Mutational analysis of a nanobody directed at an NfeD family protein

The target, an NfeD family protein from Enterobacteriaceae (possibly a single domain of it), presents a chemically mixed site. Along its strands, small and branched hydrophobic residues lie among glutamates and arginines, so a nanobody must cover nonpolar surface without stranding the charges beside it. All structures and binding outcomes described here are computational estimates, and none has been measured.

Target sequence: LLAAWLWWRWLARRVREQKPTDSRLNQRGQQLVGRRLMLDAALVNGRGHMRVGASSWPVCADEDLRAGTHVEVIAVEGITLRIRAV

Starting nanobody: DVQLQESGGGSVQAGGSLTLSCTASGLTSGNYYMGWYRQAPGKERELIATISKSRNPNYKDSVQGRFIITRDNTGDNTKSTVTLQMNRLKPEDTAVYYCNTISVRSGKDTWGQGTRVTVSS

Co-folded model of the target and the binder:
């Protein structure tokens, strides 16, 4: 009884519950707060996208910024990163 | 012109708490982010927390769960006071802390003079 219970519960639950898929998606933008990056494409009307690692993130700023501008992530607004030039 | 007045800071033993305060005046009716940066000796200044006019906070991972940023705006929105409650302080939190405002429209920063925080083991 104990051995079968240990096998079954250990294998299915602990391994899969150690993968925090939803919490990573909910926290991925917040992990970028304070990070300094270089903008890889110009913003239009203060909006665009920026590559961070393998991912592309929607970004916004209070002005248009050119590609190559160094930026800092100051906030997460929904799924969008608010950035500013530094 | 936006003007910042910082207060708080000082020395505390590890595990202790401190509260920093910053009042921004001369704000226009636009949206401003306010925040705190810190600069430890030999390191670059780093953003640690921001807060929107709507009081939505954002934290760098290294302080998430330990620091709490709050904001109070006057009714005419010409002044805002931001408070940083720092809990469970560690020696690596030792730095000069700077209050900062960023106009959402213009992107212009205003910086405080800096407040020294020392956390001894």
């Amino acid at each position: 009884l104990l051995a079968a219970w240990l096998w079954w519960r250990w294998l299915a639950r602990r391994v899969r519950e150690q993968k925090p898929t939803d919490s990573r998606l909910n926290q991925r933008g917040q992990q970028l707060v304070g990070r300094r990056l270089m903008l890889d494409a110009a913003l239009v009307n203060g909006r665009g996208h920026m590559r961070v690692g393998a991912s592309s993130w929607p970004v916004c700023a209070d002005e248009d910024l050119r590609a190559g501008t160094h930026v800092e992530v100051i906030a997460v607004e929904g799924i969008t990163l608010r950035i500013r030039a530094v | 012109d936006v003007q910042l007045q910082e207060s708080g800071g000082g020395s505390v033993q590890a595990g202790g708490s401190l509260t920093l305060s910053c009042t921004a005046s001369g704000l226009t009716s636009g949206n401003y982010y306010m925040g705190w940066y810190r600069q430890a000796p030999g390191k670059e200044r780093e953003l640690i927390a921001t807060i929107s006019k709507s009081r939505n906070p954002n934290y760098k991972d290294s302080v998430q769960g330990r620091f709490i940023i709050t904001r109070d705006n006057t009714g005419d929105n010409t002044k805002s006071t931001v408070t940083l409650q720092m809990n469970r302080l560690k020696p690596e939190d030792t730095a000069v802390y700077y209050c900062n405002t960023i106009s959402v429209r213009s992107g212009k920063d205003t910086w405080g003079q800096g407040t020294r925080v020392t956390v001894s083991s």

Residues are numbered sequentially along each chain, not by an antibody scheme. Every mutation is in the nanobody, and target residues are identified as such. Each mutant is built from, and compared with, the baseline, meaning the best design up to that point.

1. Y59I replaces a CDR2 tyrosine that only grazes target Q30 and V33. The modelled interface improves, and the mutant becomes the baseline. Isoleucine touches the same residues just as lightly, while nanobody D61 loses its packing on target Q31 and nanobody I102 its packing on target R84. These contacts do not explain the gain.

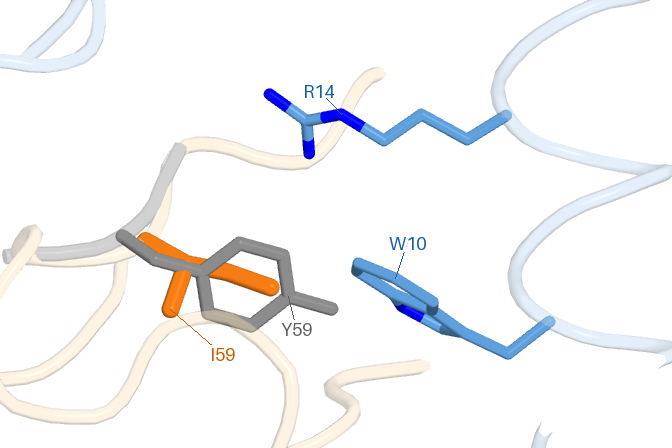
Superimposed view of Y59I with target W10 and R14, showing the old side chain in gray, the new one in orange and target residues in blue. In every panel, a dashed line is a polar contact in that particular model; the text follows the consensus of the predictions, so the two can differ.

2. R55G/I59Y/S103R restores the tyrosine at the edge of the site and alters two residues without steady target contacts, R55 in CDR2 and S103 in CDR3. This mutant scores above the baseline, and all three mutations are carried forward. G55 remains out of contact and Y59 peripheral, but the backbone of R103 hydrogen-bonds to target R84. That bond may outweigh the proximity of two positive charges, although its contribution is not isolated.

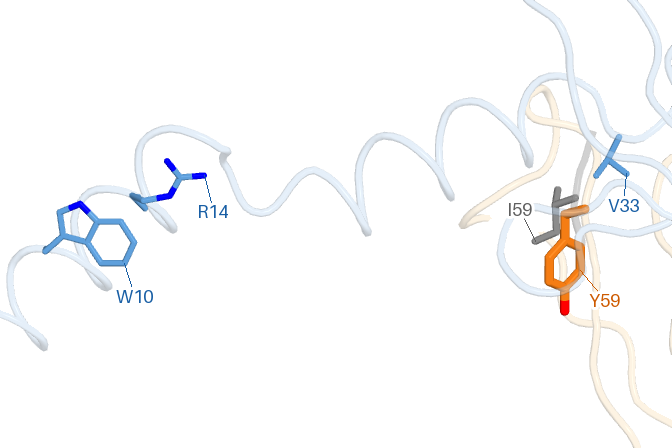
I59Y with target W10, R14 and V33.

3. N31D/R105D introduces aspartates at CDR1 N31, which has no stable contact, and CDR3 R105, which hydrogen-bonds to the backbone of target D62. The pair is predicted to be severely damaging and is discarded. No reliable binding mode emerges. Reversing a charge near acidic target D62 and E63 is a plausible cause, though N31D may contribute.

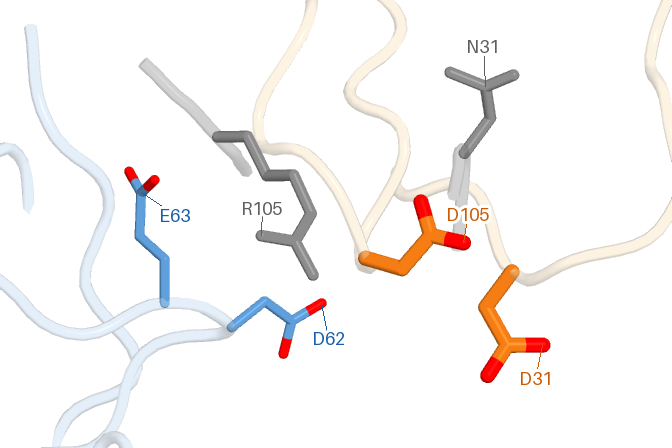
Superimposed view of R105D and N31D with target D62 and E63.

4. R103S/D109E alters two CDR3 partners of target R84: R103 binds it through the backbone, and D109 through a salt bridge. The modelled interface deteriorates sharply, so the baseline stands. E109 keeps the salt bridge, but the nanobody shifts and S103 merely brushes target D62. The longer acid, the lost backbone bond or both may be responsible.

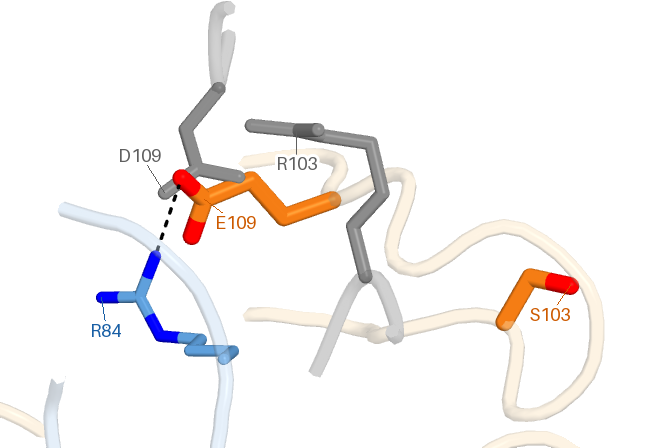
Superimposed view of R103S and D109E with target R84.

5. In N58F/V104N/S106Y, the original CDR2 asparagine packs on target V33 and A75 and hydrogen-bonds to target Q30 and the V76 backbone. In CDR3, V104 rests on target D62 and S106 hydrogen-bonds to target E63. The mutant scores below the baseline and is set aside. F58 packs on target V33, A75 and V76, N104 lies against target D62 and R84, and Y106 scarcely reaches target E63 and A85. Packing apparently fails to compensate for the hydrogen bonds lost at positions 58 and 106.

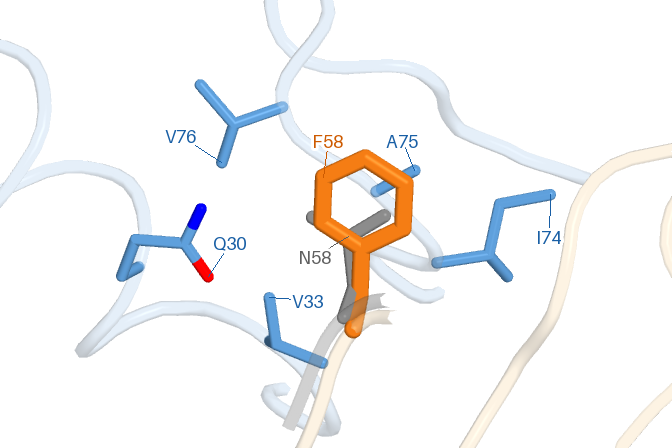
N58F with target Q30, V33, I74, A75 and V76.

6. T50I/I102Y changes two residues that pack on target I74, of which T50 in CDR2 also hydrogen-bonds to its backbone. The combination is predicted to destabilize the complex greatly and is not kept. The nanobody cannot be placed with confidence. Isoleucine lacks threonine's hydroxyl and tyrosine may crowd CDR3, but this mutant cannot separate those effects.

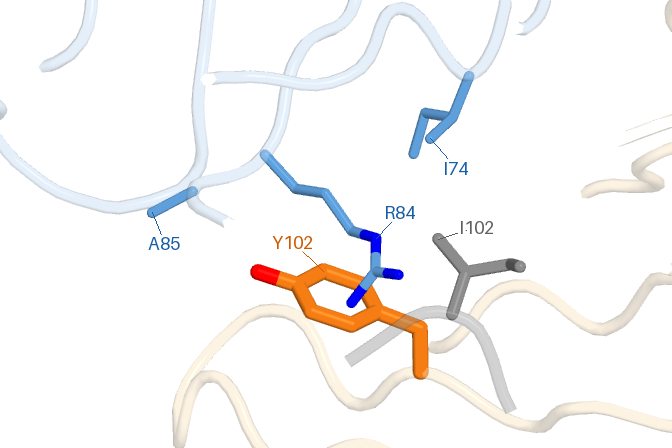
Superimposed view of I102Y with target I74, R84 and A85.

7. D109Q substitutes a longer, neutral amide for the aspartate paired with target R84. It scores far below the baseline, which is retained. Q109 still hydrogen-bonds to and packs on that arginine, and the nanobody's Y59 backbone gains a bond to target Q30. However, nanobody Y33 loses its packing on target R82, and R103 its backbone bond to target R84. A neutral hydrogen bond seems a poor substitute for the ion pair.

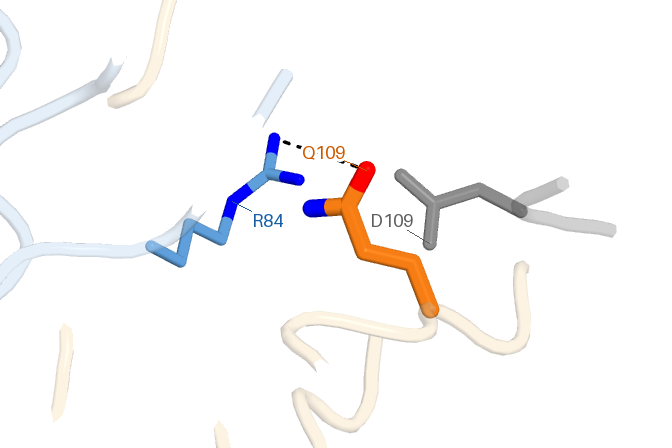
Superimposed view of D109Q with target R84.

8. D109N removes the charge from the same salt bridge while preserving side-chain length. The predicted damage is again severe, and aspartate stays. No dependable pose is found. Because asparagine so closely matches aspartate in shape, the result points to the negative charge as important opposite target R84.

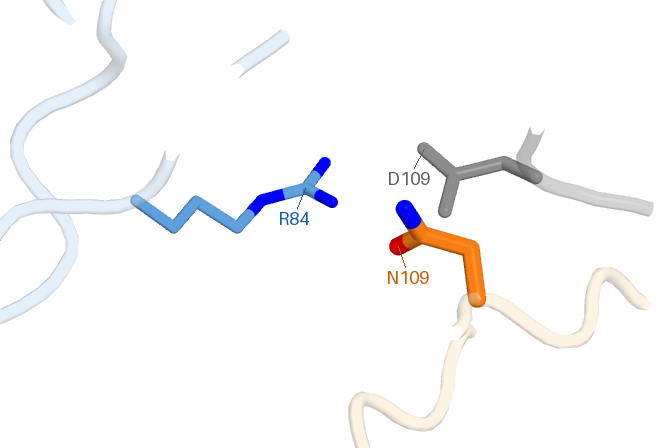
Superimposed view of D109N with target R84.

9. Y33H shrinks a CDR1 ring that packs on target I74, A75 and R82 and hydrogen-bonds to target E77. The modelled interface deteriorates greatly, and the mutation is dropped. Histidine retains only the packing on target I74, and nanobody R103 loses its backbone bond to target R84. Tyrosine probably suits this spot because its ring covers the nonpolar patch while its hydroxyl reaches the acid beyond.

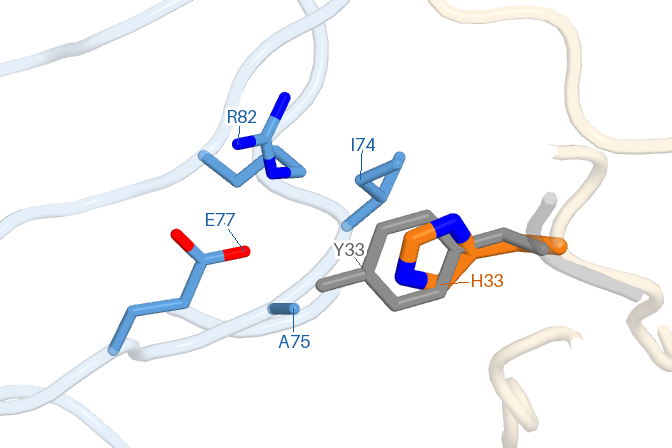
Y33H with target I74, A75, E77 and R82.

10. T50I now appears alone, replacing the threonine that both packs on target I74 and bonds to its backbone. It is predicted to be strongly destabilizing and is rejected. Its binding mode is uncertain, as in mutant 6, so I102Y is not needed to explain that earlier result. Even beside a hydrophobic target residue, a small hydroxyl-bearing side chain appears preferable to a larger nonpolar one.

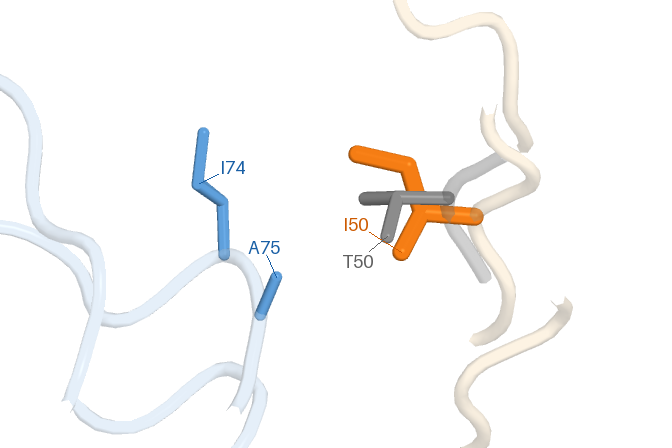
T50I with target I74 and A75.

11. S54R/V104T changes a CDR2 serine with no steady contact and the CDR3 valine resting on target D62. The pair is predicted to be advantageous and forms the new baseline. R54 makes no lasting contact, whereas T104 preserves the packing and adds a hydrogen bond to target D62. Threonine offers a hydroxyl to the acid within a valine-like shape, a likely source of the gain, though an effect of S54R cannot be excluded.

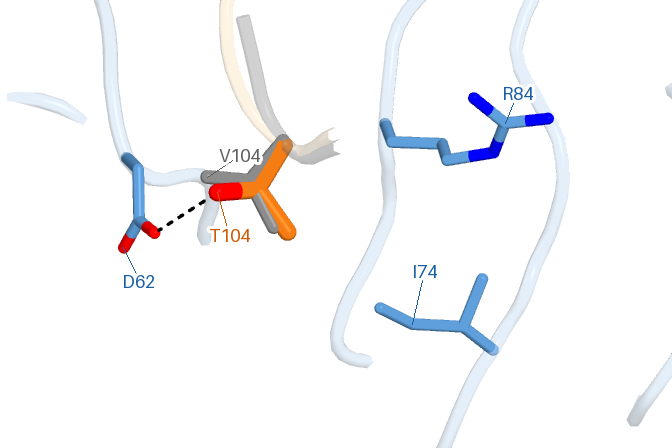
V104T with target D62, I74 and R84.

12. I102W/S106Y puts large aromatics in place of the isoleucine against target I74 and the serine that bonds to target E63 through both backbone and side chain. The mutant falls far below the baseline in the predictions and is abandoned. No credible pose is obtained. CDR3 may lack room for these rings, although neither is examined alone.

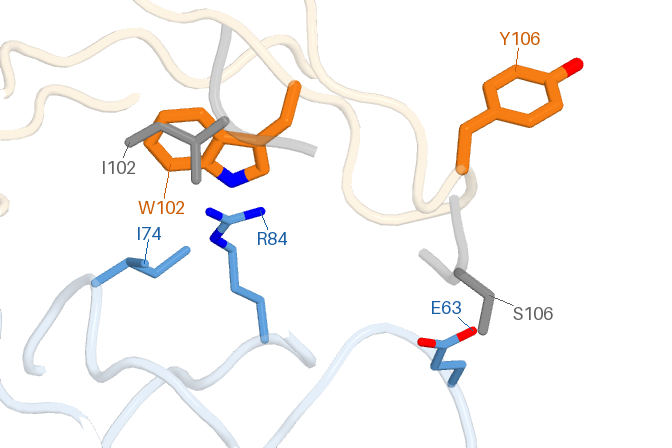
Superimposed view of S106Y and I102W with target E63, I74 and R84.

13. N58I/T104S replaces the asparagine bonded to target Q30 and V76 and trims a methyl group from the threonine on target D62. The modelled interface deteriorates drastically, leaving the baseline unchanged. The nanobody's placement is unresolved. Isoleucine cannot reproduce the amide's hydrogen bonds, which may matter more than the smaller change at position 104.

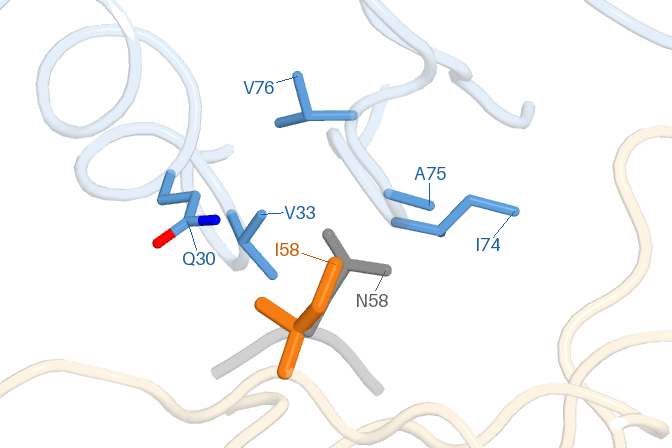
N58I with target Q30, V33, I74, A75 and V76.

14. N58L exchanges only that asparagine, with its bonds to target Q30 and V76, for a nonpolar residue of similar shape. A large destabilization is predicted, and N58 is kept. The model yields no trustworthy pose. With no accompanying mutation, this is the clearest indication that position 58 needs polar chemistry as well as packing.

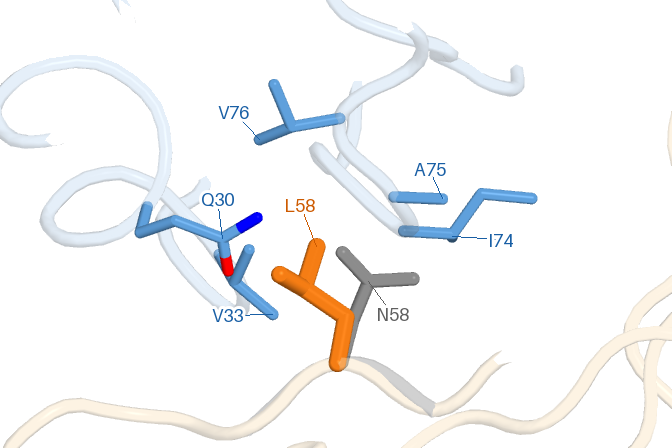
Superimposed view of N58L with target Q30, V33, I74, A75 and V76.

15. N58S/T104S/S106G shortens three hydrogen-bonding residues, which engage target Q30 and V76, D62, and E63, respectively. It scores far below the baseline and is not adopted. S58 keeps target A75 and the V76 backbone bond but loses target Q30 and V33. S104 packs on target D62 without bonding, and G106 only skims target E63 and A85. Nanobody Y33 gains a bond to target R82, while R103 loses its bond to target R84. The accumulated losses probably account for the decline.

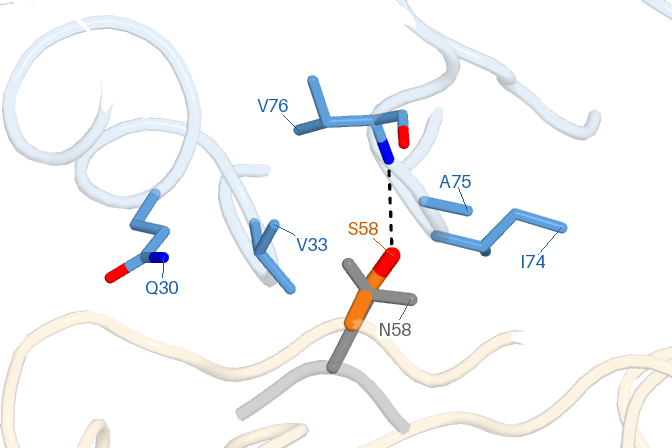
N58S with target Q30, V33, I74, A75 and V76.

16. Y33R/R103Q replaces the tyrosine spanning target I74, A75, E77 and R82, together with the arginine now bonded to target R84 and the A85 backbone. The pair is predicted to be highly damaging and is discarded. No well-defined complex results. Losing the ring and placing a positive charge near target R82 could suffice, leaving the effect of R103Q unknown.

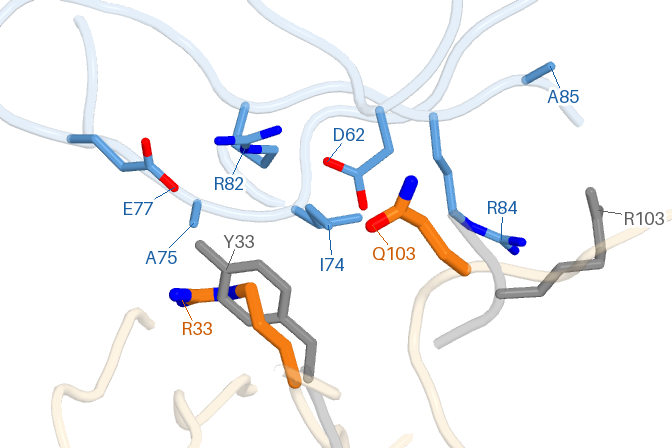
Superimposed view of Y33R and R103Q with target D62, I74, A75, E77, R82, R84 and A85.

17. Y59H/R103K alters the tyrosine that grazes target Q30 and V33 and the arginine bonded to target R84 and A85. The mutations are predicted to be tolerated, with no clear gain, so the baseline remains. H59 stays peripheral, and K103 keeps the backbone bond to target R84 but not the bond to target A85, suggesting that the latter is dispensable.

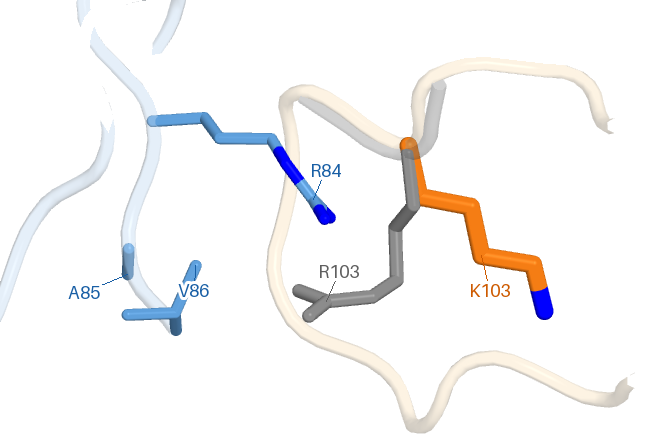
R103K with target R84, A85 and V86.

The best design overall is mutant 11, which differs from the start by S54R/R55G/S103R/V104T. Its interface is modelled with confidence and scores far above that of the starting nanobody.

Final nanobody: DVQLQESGGGSVQAGGSLTLSCTASGLTSGNYYMGWYRQAPGKERELIATISKRGNPNYKDSVQGRFIITRDNTGDNTKSTVTLQMNRLKPEDTAVYYCNTIRTRSGKDTWGQGTRVTVSS

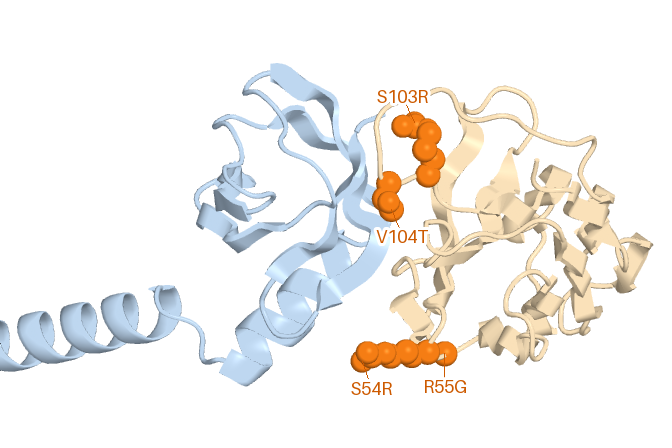
The whole final complex, with the target in pale blue, the nanobody in pale orange and side chains that differ from the start as orange spheres.

The predictions favor a binder that covers target I74 and A75 while satisfying the polar groups around them. Single mutations support a tyrosine at 33 reaching target E77, a threonine at 50 bonding to the target I74 backbone, an asparagine at 58 linking target Q30 and V76, and an aspartate at 109 pairing with target R84. Framework Y37 also bonds to target E72 and R84, and L47 packs on target G34, E72 and I74, but neither is varied.

Less directly, the combined mutants favor isoleucine at 102, arginine or lysine at 103, and T104, R105 and S106 as hydrogen-bonding partners for the acidic target loop at D62 and E63. Position 59 accommodates several side chains. The changes the predictions argue against are neutralizing D109, shrinking Y33, making T50 or N58 hydrophobic and, more tentatively, placing an acid at 105 or bulky aromatics at 102 and 106.